# Fitting a minibinder to a WXG100 family protein

A helical surface rich in leucine, valine and methionine poses a particular chemical problem: it offers plenty to bury but few polar groups to fix a partner in register. The target here, a WXG100 family type VII secretion protein from Actinomadura, presents such a surface beside a loop with exposed backbone. The binder is a helical miniprotein of 90 residues.

Target sequence: MSRVKADPAQVEALARKVDEQGAVIGGLVGVLASAVSSMDWEGRSASRFDEAWHAEYRPMLERMRDSLEHDLSPAMRAFAGRVAAADGQI

Starting binder: SSATEEYFALFDIIRPKSPLQAKILKQAYEDIREAFENSSEEEKKETEEFLASLDEDELKGAVVMALFEYTLEQIKDIMLGNPKKSKLLQ

In silico complex, binder last:
């Protein structure tokens, strides 16, 4: 929907959608963590997945989630504000 | 039951820790199963043969890897501005 000429409530609505995207990514990381912890990996055959998950994949995914929450949401709000200002110029 | 059905049954041992995680896990299961059901008969046979070659820990690992790949694809769709492909945002 092209509501770029909208008031601050429209900017806030866009920012909320970006925040929802961050929450979904956090939930995806959480499901993956639960999957790793719920599997009864036999001690007799320690899983390479469990080791790689804790040492590498989980930290990587958490950094991606943090980047979205700290960088993308504010950037999307700034972009929405710029589009609103440009619409007012013409 | 077949190795493919044992694979899908393993999704049931994953314990989501929130309503959001439960929704995500359910959607991931449905999407991964739908992709399998929509594959060709040759692809289904290859999948069954591969899964049947795995021991118990490897089969658990296959479930975790499918969820990891699903997570990466959902994050890519969300971050590249293609949220229509992500049912998690609908």
């Amino acid at each position: 929907m092209s509501r770029v000429k909208a008031d601050p409530a429209q900017v806030e609505a866009l920012a909320r959608k970006v925040d929802e995207q961050g929450a979904v990514i956090g939930g995806l990381v959480g499901v993956l963590a639960s999957a790793v912890s719920s599997m009864d990996w036999e001690g007799r055959s320690a899983s390479r997945f469990d080791e790689a998950w804790h040492a590498e994949y989980r930290p990587m995914l958490e950094r991606m989630r943090d980047s979205l929450e700290h960088d993308l949401s504010p950037a999307m709000r700034a972009f929405a504000g710029r589009v609103a200002a440009a619409d007012g110029q013409i | 039951s077949s190795a493919t059905e044992e694979y899908f049954a393993l999704f049931d041992i994953i314990r989501p820790k929130s309503p959001l995680q439960a929704k995500i896990l359910k959607q991931a299961y449905e999407d991964i199963r739908e992709a399998f059901e929509n594959s060709s008969e040759e692809e289904k046979k290859e999948t069954e043969e591969f899964l049947a070659s795995l021991d118990e820990d490897e089969l658990k690992g296959a479930v975790v890897m499918a969820l990891f790949e699903y997570t990466l694809e959902q994050i890519k769709d969300i971050m590249l501005g293609n949220p229509k492909k992500s049912k998690l945002l609908q």

All structures and binding outcomes here are model predictions, not measurements. Substitutions are always in the binder, and each design is built on and compared with the incumbent, the best design so far.

## Q21D and L67Y

Binder Gln21, in helix 2, lies against target Gly30 and Val31 and hydrogen-bonds to Ser34. Leu67, in binder helix 4, grazes target Leu32 and Ala35. Replacing both is predicted to be very harmful, and the starting design stays. The model cannot place this variant reliably, so contacts offer no explanation.

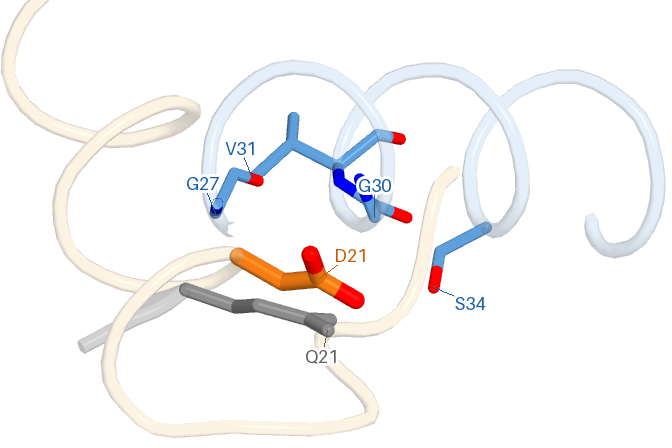
Q21D overlaid on the earlier pose near target Gly30, Val31 and Ser34, with the old side chain gray, the new one orange and target residues blue. Here and below, any dashes link polar atoms that lie close in one sampled model; a bond that most other predictions lack is treated as absent in the text.

## Q21E and F68L

The same glutamine changes along with binder Phe68, which rests in helix 4 against target Leu32, Tyr57, Met60 and Leu61. This design is more likely to bind, by the model, and becomes the incumbent. Glutamate has glutamine's reach and keeps its contacts. Leucine retains only target Leu32 and Tyr57, while binder Thr71 gains target Leu61. A smaller side chain may let the helix settle, though neither substitution is isolated.

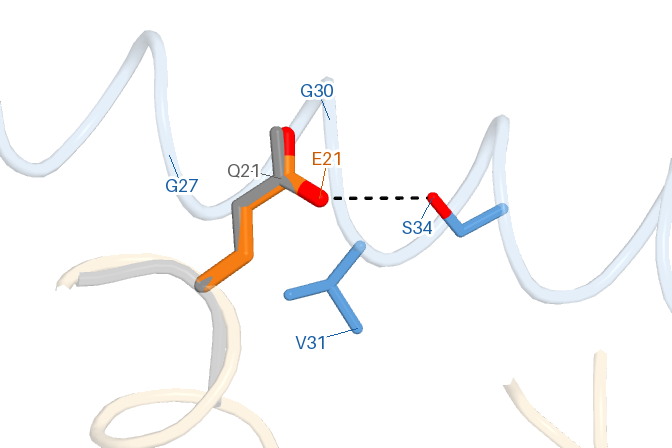
Q21E beside target Gly27, Gly30, Val31 and Ser34.

## Y7F and D77N

Neither binder Tyr7, in helix 1, nor Asp77, in helix 4, touches the target consistently. The pair is predicted to be very helpful and is carried forward. The new residues also stay off the interface, but binder Asp57 now hydrogen-bonds to target Trp41 and Ser45, and binder Lys60 to the backbone of target Met39. Any benefit is presumably indirect, through the binder's fold or charge.

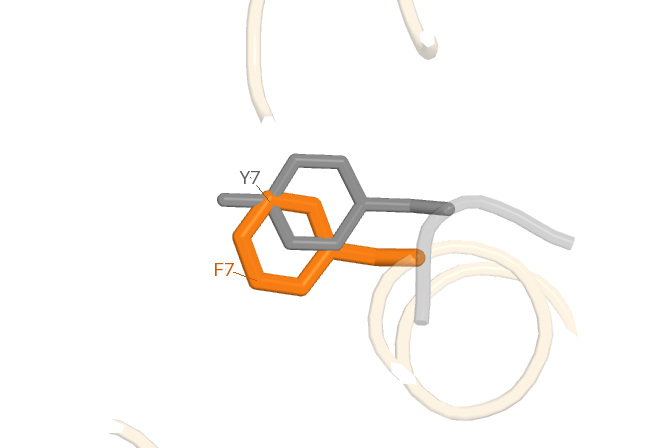
Y7F, with no target residue close enough to draw.

## L10F and I24V

In the binder, Leu10 of helix 1 brushes target Met39, and Ile24 of helix 2 covers target Val24, Gly27, Leu28 and Val31. By the model, the variant is far less likely to bind, and it is dropped. Phenylalanine adds no real contact, while valine loses target Val24 and Val31, suggesting that isoleucine's extra carbon helps fill this patch.

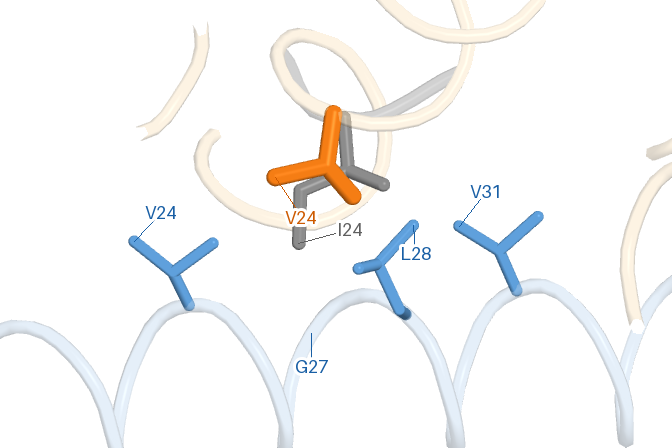
I24V against target Val24, Gly27, Leu28 and Val31.

## L10F and K17Y

The substitution of binder Leu10 returns with one at Lys17, a loop residue that skims target Ser34. Together they are predicted to be very harmful, so the incumbent stands. Phenylalanine now meets target Met39 and tyrosine hydrogen-bonds to target Ser37, but binder Asp57 and Lys60 each lose a hydrogen bond. Both Phe10 designs lose those same bonds, hinting that the ring disturbs the fit.

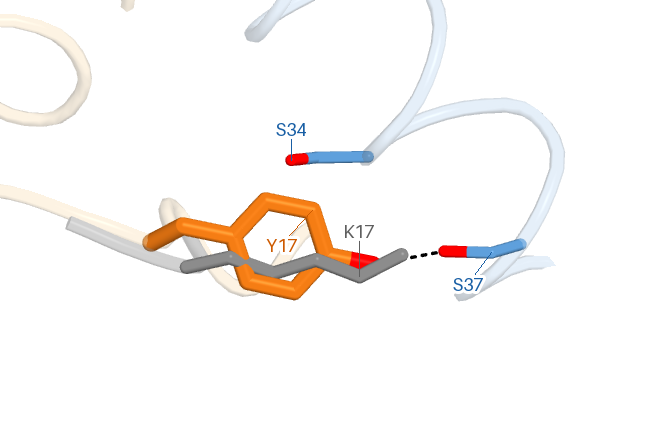
K17Y near target Ser34 and Ser37.

## I24V and L88A

Binder Ile24 shares target Val24 and Leu28 with Leu88, in the binder's tail. Shortening both makes binding much less likely, by the model, and neither change is kept. Valine again misses target Val31, and alanine leaves target Leu28 and scarcely reaches Val24. The likely cost is poorer burial of this nonpolar stretch.

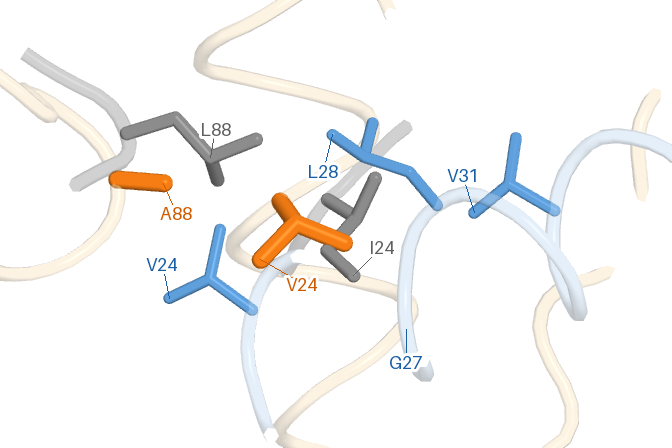
I24V and L88A facing target Val24, Gly27, Leu28 and Val31.

## D57S and T71S

Binder Asp57, in helix 4, hydrogen-bonds to target Trp41, Ser45 and the Glu42 backbone. Further along, Thr71 sits against target Leu28, Leu32 and Leu61. The double serine design is predicted to suffer badly and is discarded. Binder Ser57 keeps only the bond to target Glu42, and Ser71, lacking threonine's methyl, touches only target Leu28. Either loss could be responsible.

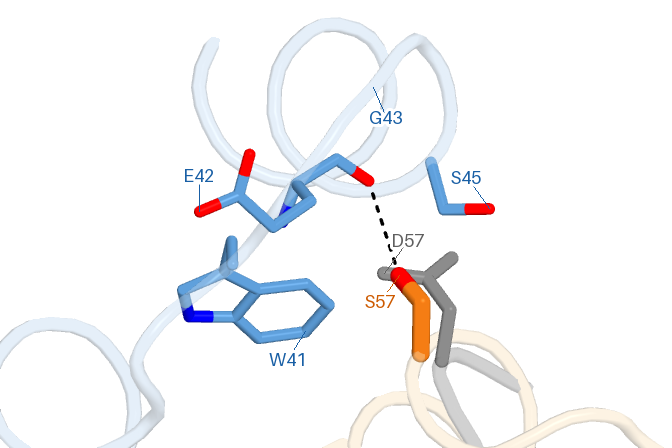
D57S beside target Trp41, Glu42, Gly43 and Ser45.

## I13V and K76P

Ile13, in binder helix 1, leans on target Met39, whereas Lys76, in helix 4, has no lasting target contact. These substitutions are predicted to be helpful and enter the incumbent. Valine still reaches target Met39, now joined by binder Leu10, and binder Ile78 gains target Val24 and a backbone hydrogen bond to target Gln21. Proline stays off the target but may bend the helix end toward it, although its contribution cannot be separated from valine's.

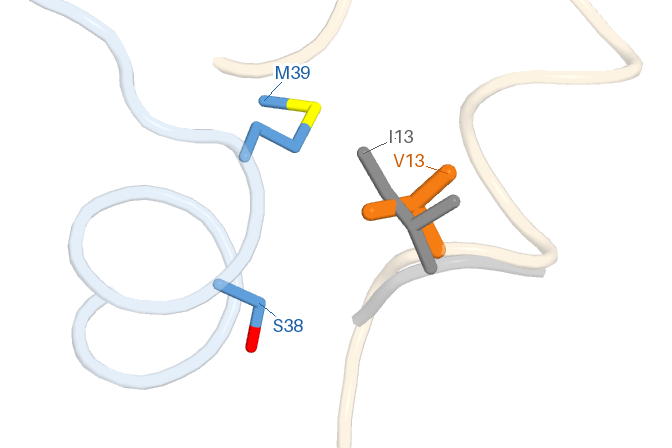
I13V next to target Ser38 and Met39.

## R15Y and L68Y

Arg15, in a binder loop, rests on target Ser38 and bonds to it through its own backbone. Binder Leu68 touches target Leu32 and Tyr57. With tyrosine at both positions, binding is far less likely, by the model, and the incumbent holds. Binder Tyr15 keeps the bond but not the packing, and Tyr68 gains no partners. Its polar hydroxyl may suit these greasy surroundings poorly.

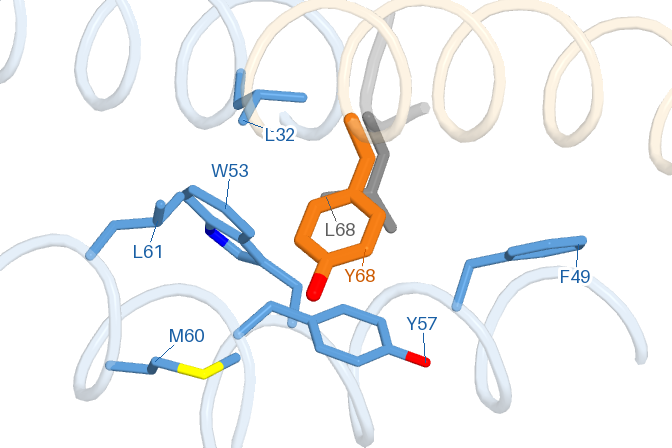
L68Y among target Leu32, Phe49, Trp53, Tyr57, Met60 and Leu61.

## V64M and I78N

In binder helix 4, Val64 nestles against target Val36, Trp41 and Phe49, and Ile78 against target Gln21, Val24 and Ile25. The combination is predicted to be harmful and is set aside. Methionine spreads onto target Leu32, Ala35 and Met39, but asparagine loses steady contact altogether. Giving up the hydrophobic end of the interface plausibly outweighs any gain in the middle.

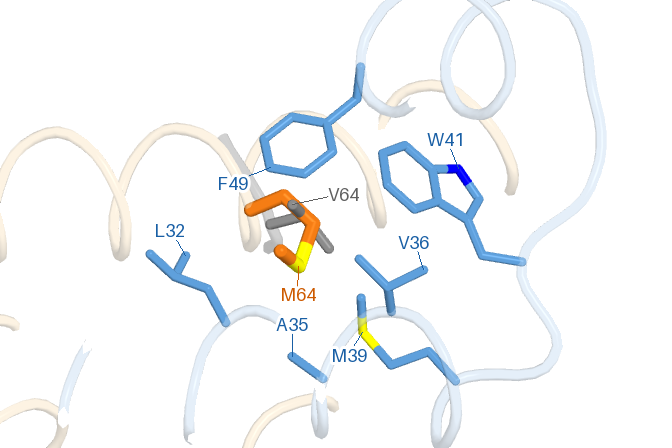
V64M surrounded by target Leu32, Ala35, Val36, Met39, Trp41 and Phe49.

## I14L and D57N

Binder Ile14, a loop residue, touches target Ser34, Ala35 and Met39, while binder Asp57 bonds to target Trp41, Glu42 and Ser45. The change is predicted to be harmless but no better, so the incumbent remains. Leucine keeps target Ala35 and Met39, and asparagine bonds to the target Glu42 backbone and lies against that residue. Several hydrogen bonds disappear across the interface, so apparently neither they nor aspartate's charge are indispensable.

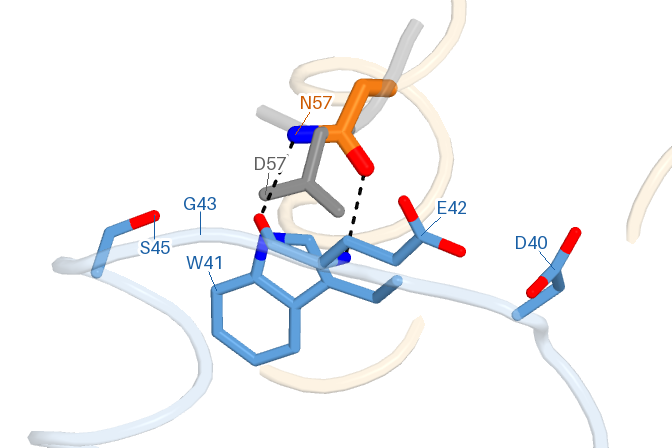
D57N along target Asp40, Trp41, Glu42, Gly43 and Ser45.

## L10M and L25Y

Binder Leu10 now contacts target Met39, and Leu25, in binder helix 2, contacts target Val31. The model makes this design much less likely to bind, and it goes no further. Tyrosine reaches nothing beyond target Val31, while binder Met10 and Val13 both let go of target Met39. Uncovering that side of the target methionine may contribute.

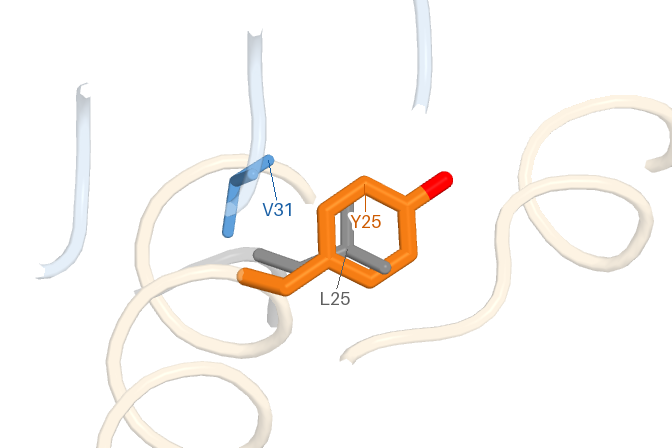
L25Y beside target Val31.

## K60I and V64Y

Lys60, in binder helix 4, lays its chain across target Met39 and Trp41 and hydrogen-bonds to the backbone of target Met39 and Asp40. Binder Val64 adjoins it, against target Val36, Trp41 and Phe49. The predicted effect is very harmful, and both substitutions are rejected. Isoleucine preserves the packing but has no amine to offer the backbone carbonyls. Tyrosine adds bulk without new partners and may crowd the site.

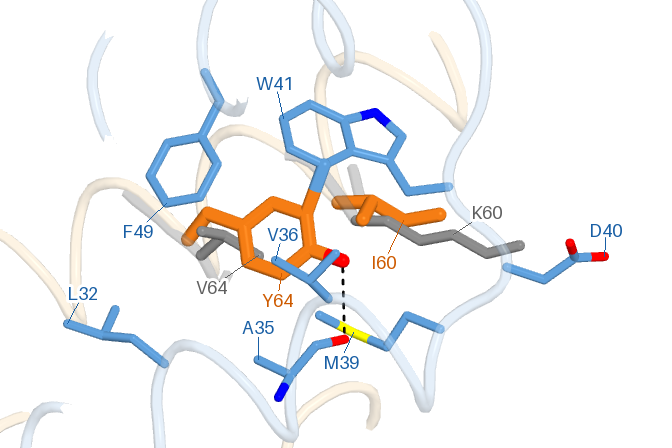
V64Y and K60I near target Val36, Met39, Asp40, Trp41 and Phe49.

## I24F and D57T

This design alters binder Ile24, on the target patch from Val24 to Val31, and binder Asp57, bonded to target Trp41, Glu42 and Ser45. It is far less likely to bind, by the model, and is not retained. Phenylalanine loses target Leu28 and Val31 despite its size, suggesting that shape matters here. Threonine merely touches target Trp41, with none of aspartate's hydrogen bonds.

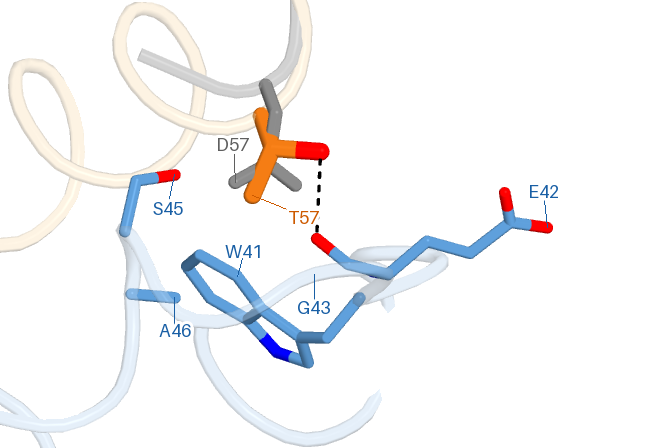
D57T near target Trp41, Glu42, Gly43, Ser45 and Ala46.

## L25F and L68F

Binder Leu25 meets target Val31, and binder Leu68 meets target Leu32 and Tyr57. Phenylalanine at both is predicted to be harmful, leaving the incumbent in place. Binder Phe68 adds target Phe49 and Trp53, and Phe25 keeps target Val31, though binder Glu21 loses it. The contacts do not readily explain the result, but it agrees with the earlier designs that favor leucine at these positions.

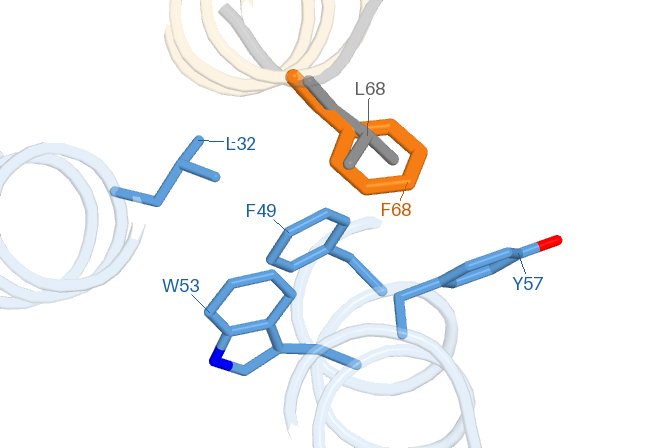
L68F among target Leu32, Phe49, Trp53 and Tyr57.

## R15H and L72V

Binder Arg15 lies on target Ser38, and Leu72, in binder helix 4, on target Tyr57. By the model, binding becomes less likely, and the pair is dropped. Histidine bonds through its backbone to target Ser34 and Ser38 but gives up the packing. Valine, probably too short, no longer holds target Tyr57.

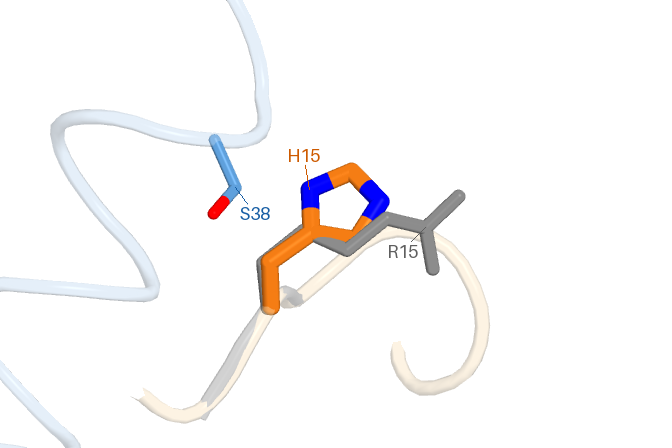
R15H beside target Ser38.

## R15P and T71L

Binder Arg15, at target Ser38, changes together with binder Thr71, which touches target Leu28, Leu32 and Leu61. This is predicted to be very harmful and is not adopted. Proline's backbone bonds to target Ser34 instead, and leucine loses target Leu61. Helix 2 of the binder also sheds contacts, perhaps because a stiffer loop or a larger side chain displaces it.

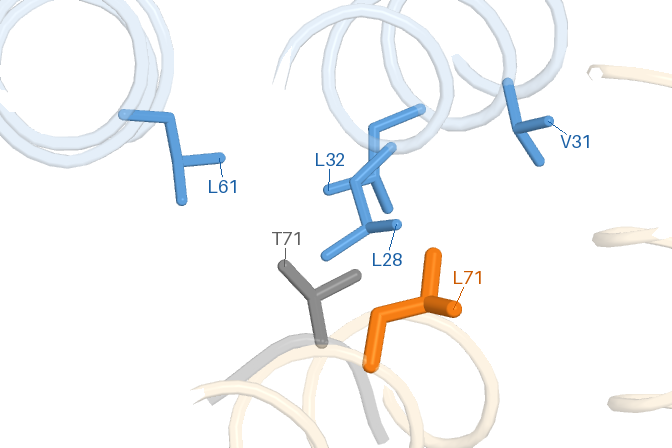
T71L among target Leu28, Val31, Leu32 and Leu61.

## R15Y and L20W

Here binder Arg15, on target Ser38, is paired with Leu20, which touches target Ala23 from helix 2. The variant is much less likely to bind, by the model, and the incumbent is unchanged. Tryptophan reaches target Val24 and bonds to the Ala23 backbone, but binder Ile24 loses target Val24, as though pushed aside. Tyrosine again keeps only the backbone bond to target Ser38.

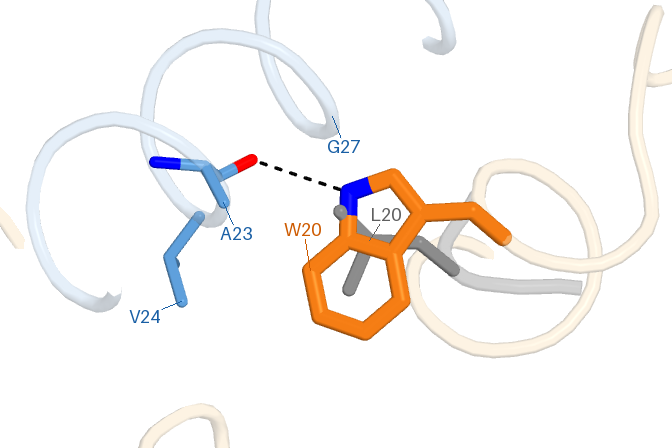
L20W near target Ala23, Val24 and Gly27.

## R15L and K60V

Binder Arg15 contacts target Ser38, and binder Lys60 contacts target Met39, Asp40 and Trp41. Exchanging both for nonpolar residues is predicted to be harmful, so neither change survives. Leucine keeps only the backbone bond, and valine keeps lysine's packing without its hydrogen bonds. The loss of positive charge near the target's acidic loop may also count.

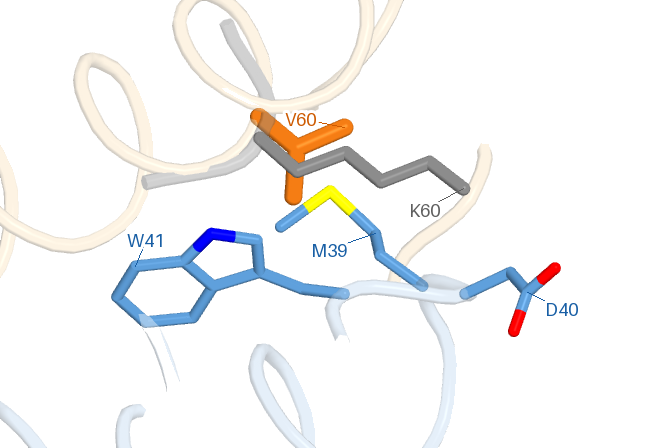
K60V beside target Met39, Asp40 and Trp41.

## The resulting binder

The best design carries Y7F, I13V, Q21E, F68L, K76P and D77N. Its interface is confidently modelled, and it is predicted to be far more likely to bind than the start.

Final binder: SSATEEFFALFDVIRPKSPLEAKILKQAYEDIREAFENSSEEEKKETEEFLASLDEDELKGAVVMALLEYTLEQIPNIMLGNPKKSKLLQ

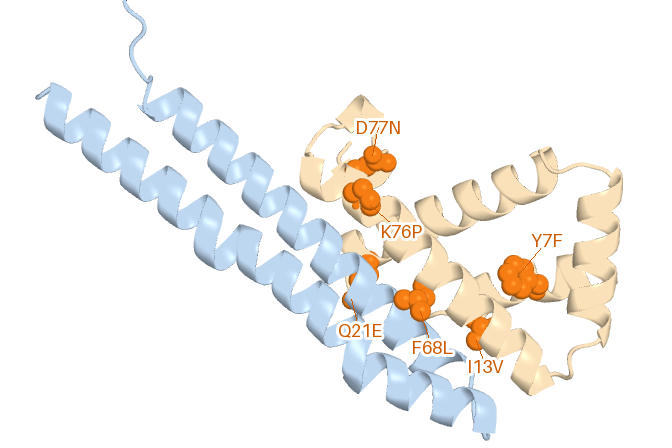
The whole final complex, with the target pale blue, the binder pale orange and the side chains that differ from the start as orange spheres.

## What this target wants

The predictions favor a continuous hydrophobic face of moderately sized side chains, though paired substitutions make each preference an inference. Binder Ile24 and Leu25 cover target Val31, while Val64, Leu68, Thr71 and Leu72 fit the surface that includes target Leu32, Phe49, Tyr57 and Leu61. Binder Ile75, Ile78, Met79 and Leu88 extend that face to target Val24, Ile25 and Met64. Binder Leu10, Val13 and Ile14 gather around target Met39.

At the polar margin, the model favors aspartate or asparagine at binder position 57 for the target loop, lysine at 60 for its carbonyls, and a side chain as long as glutamate at 21 for target Ser34. Arginine is the safest choice at binder position 15, since every design replacing it fares worse.

The predictions argue against adding aromatic bulk at the interface, shortening its aliphatic side chains at binder positions 24, 72 and 88, or making position 78 polar. Extra contacts alone are a poor guide, and residues off the interface deserve attention, since the largest predicted gain comes from a pair with no steady target contact.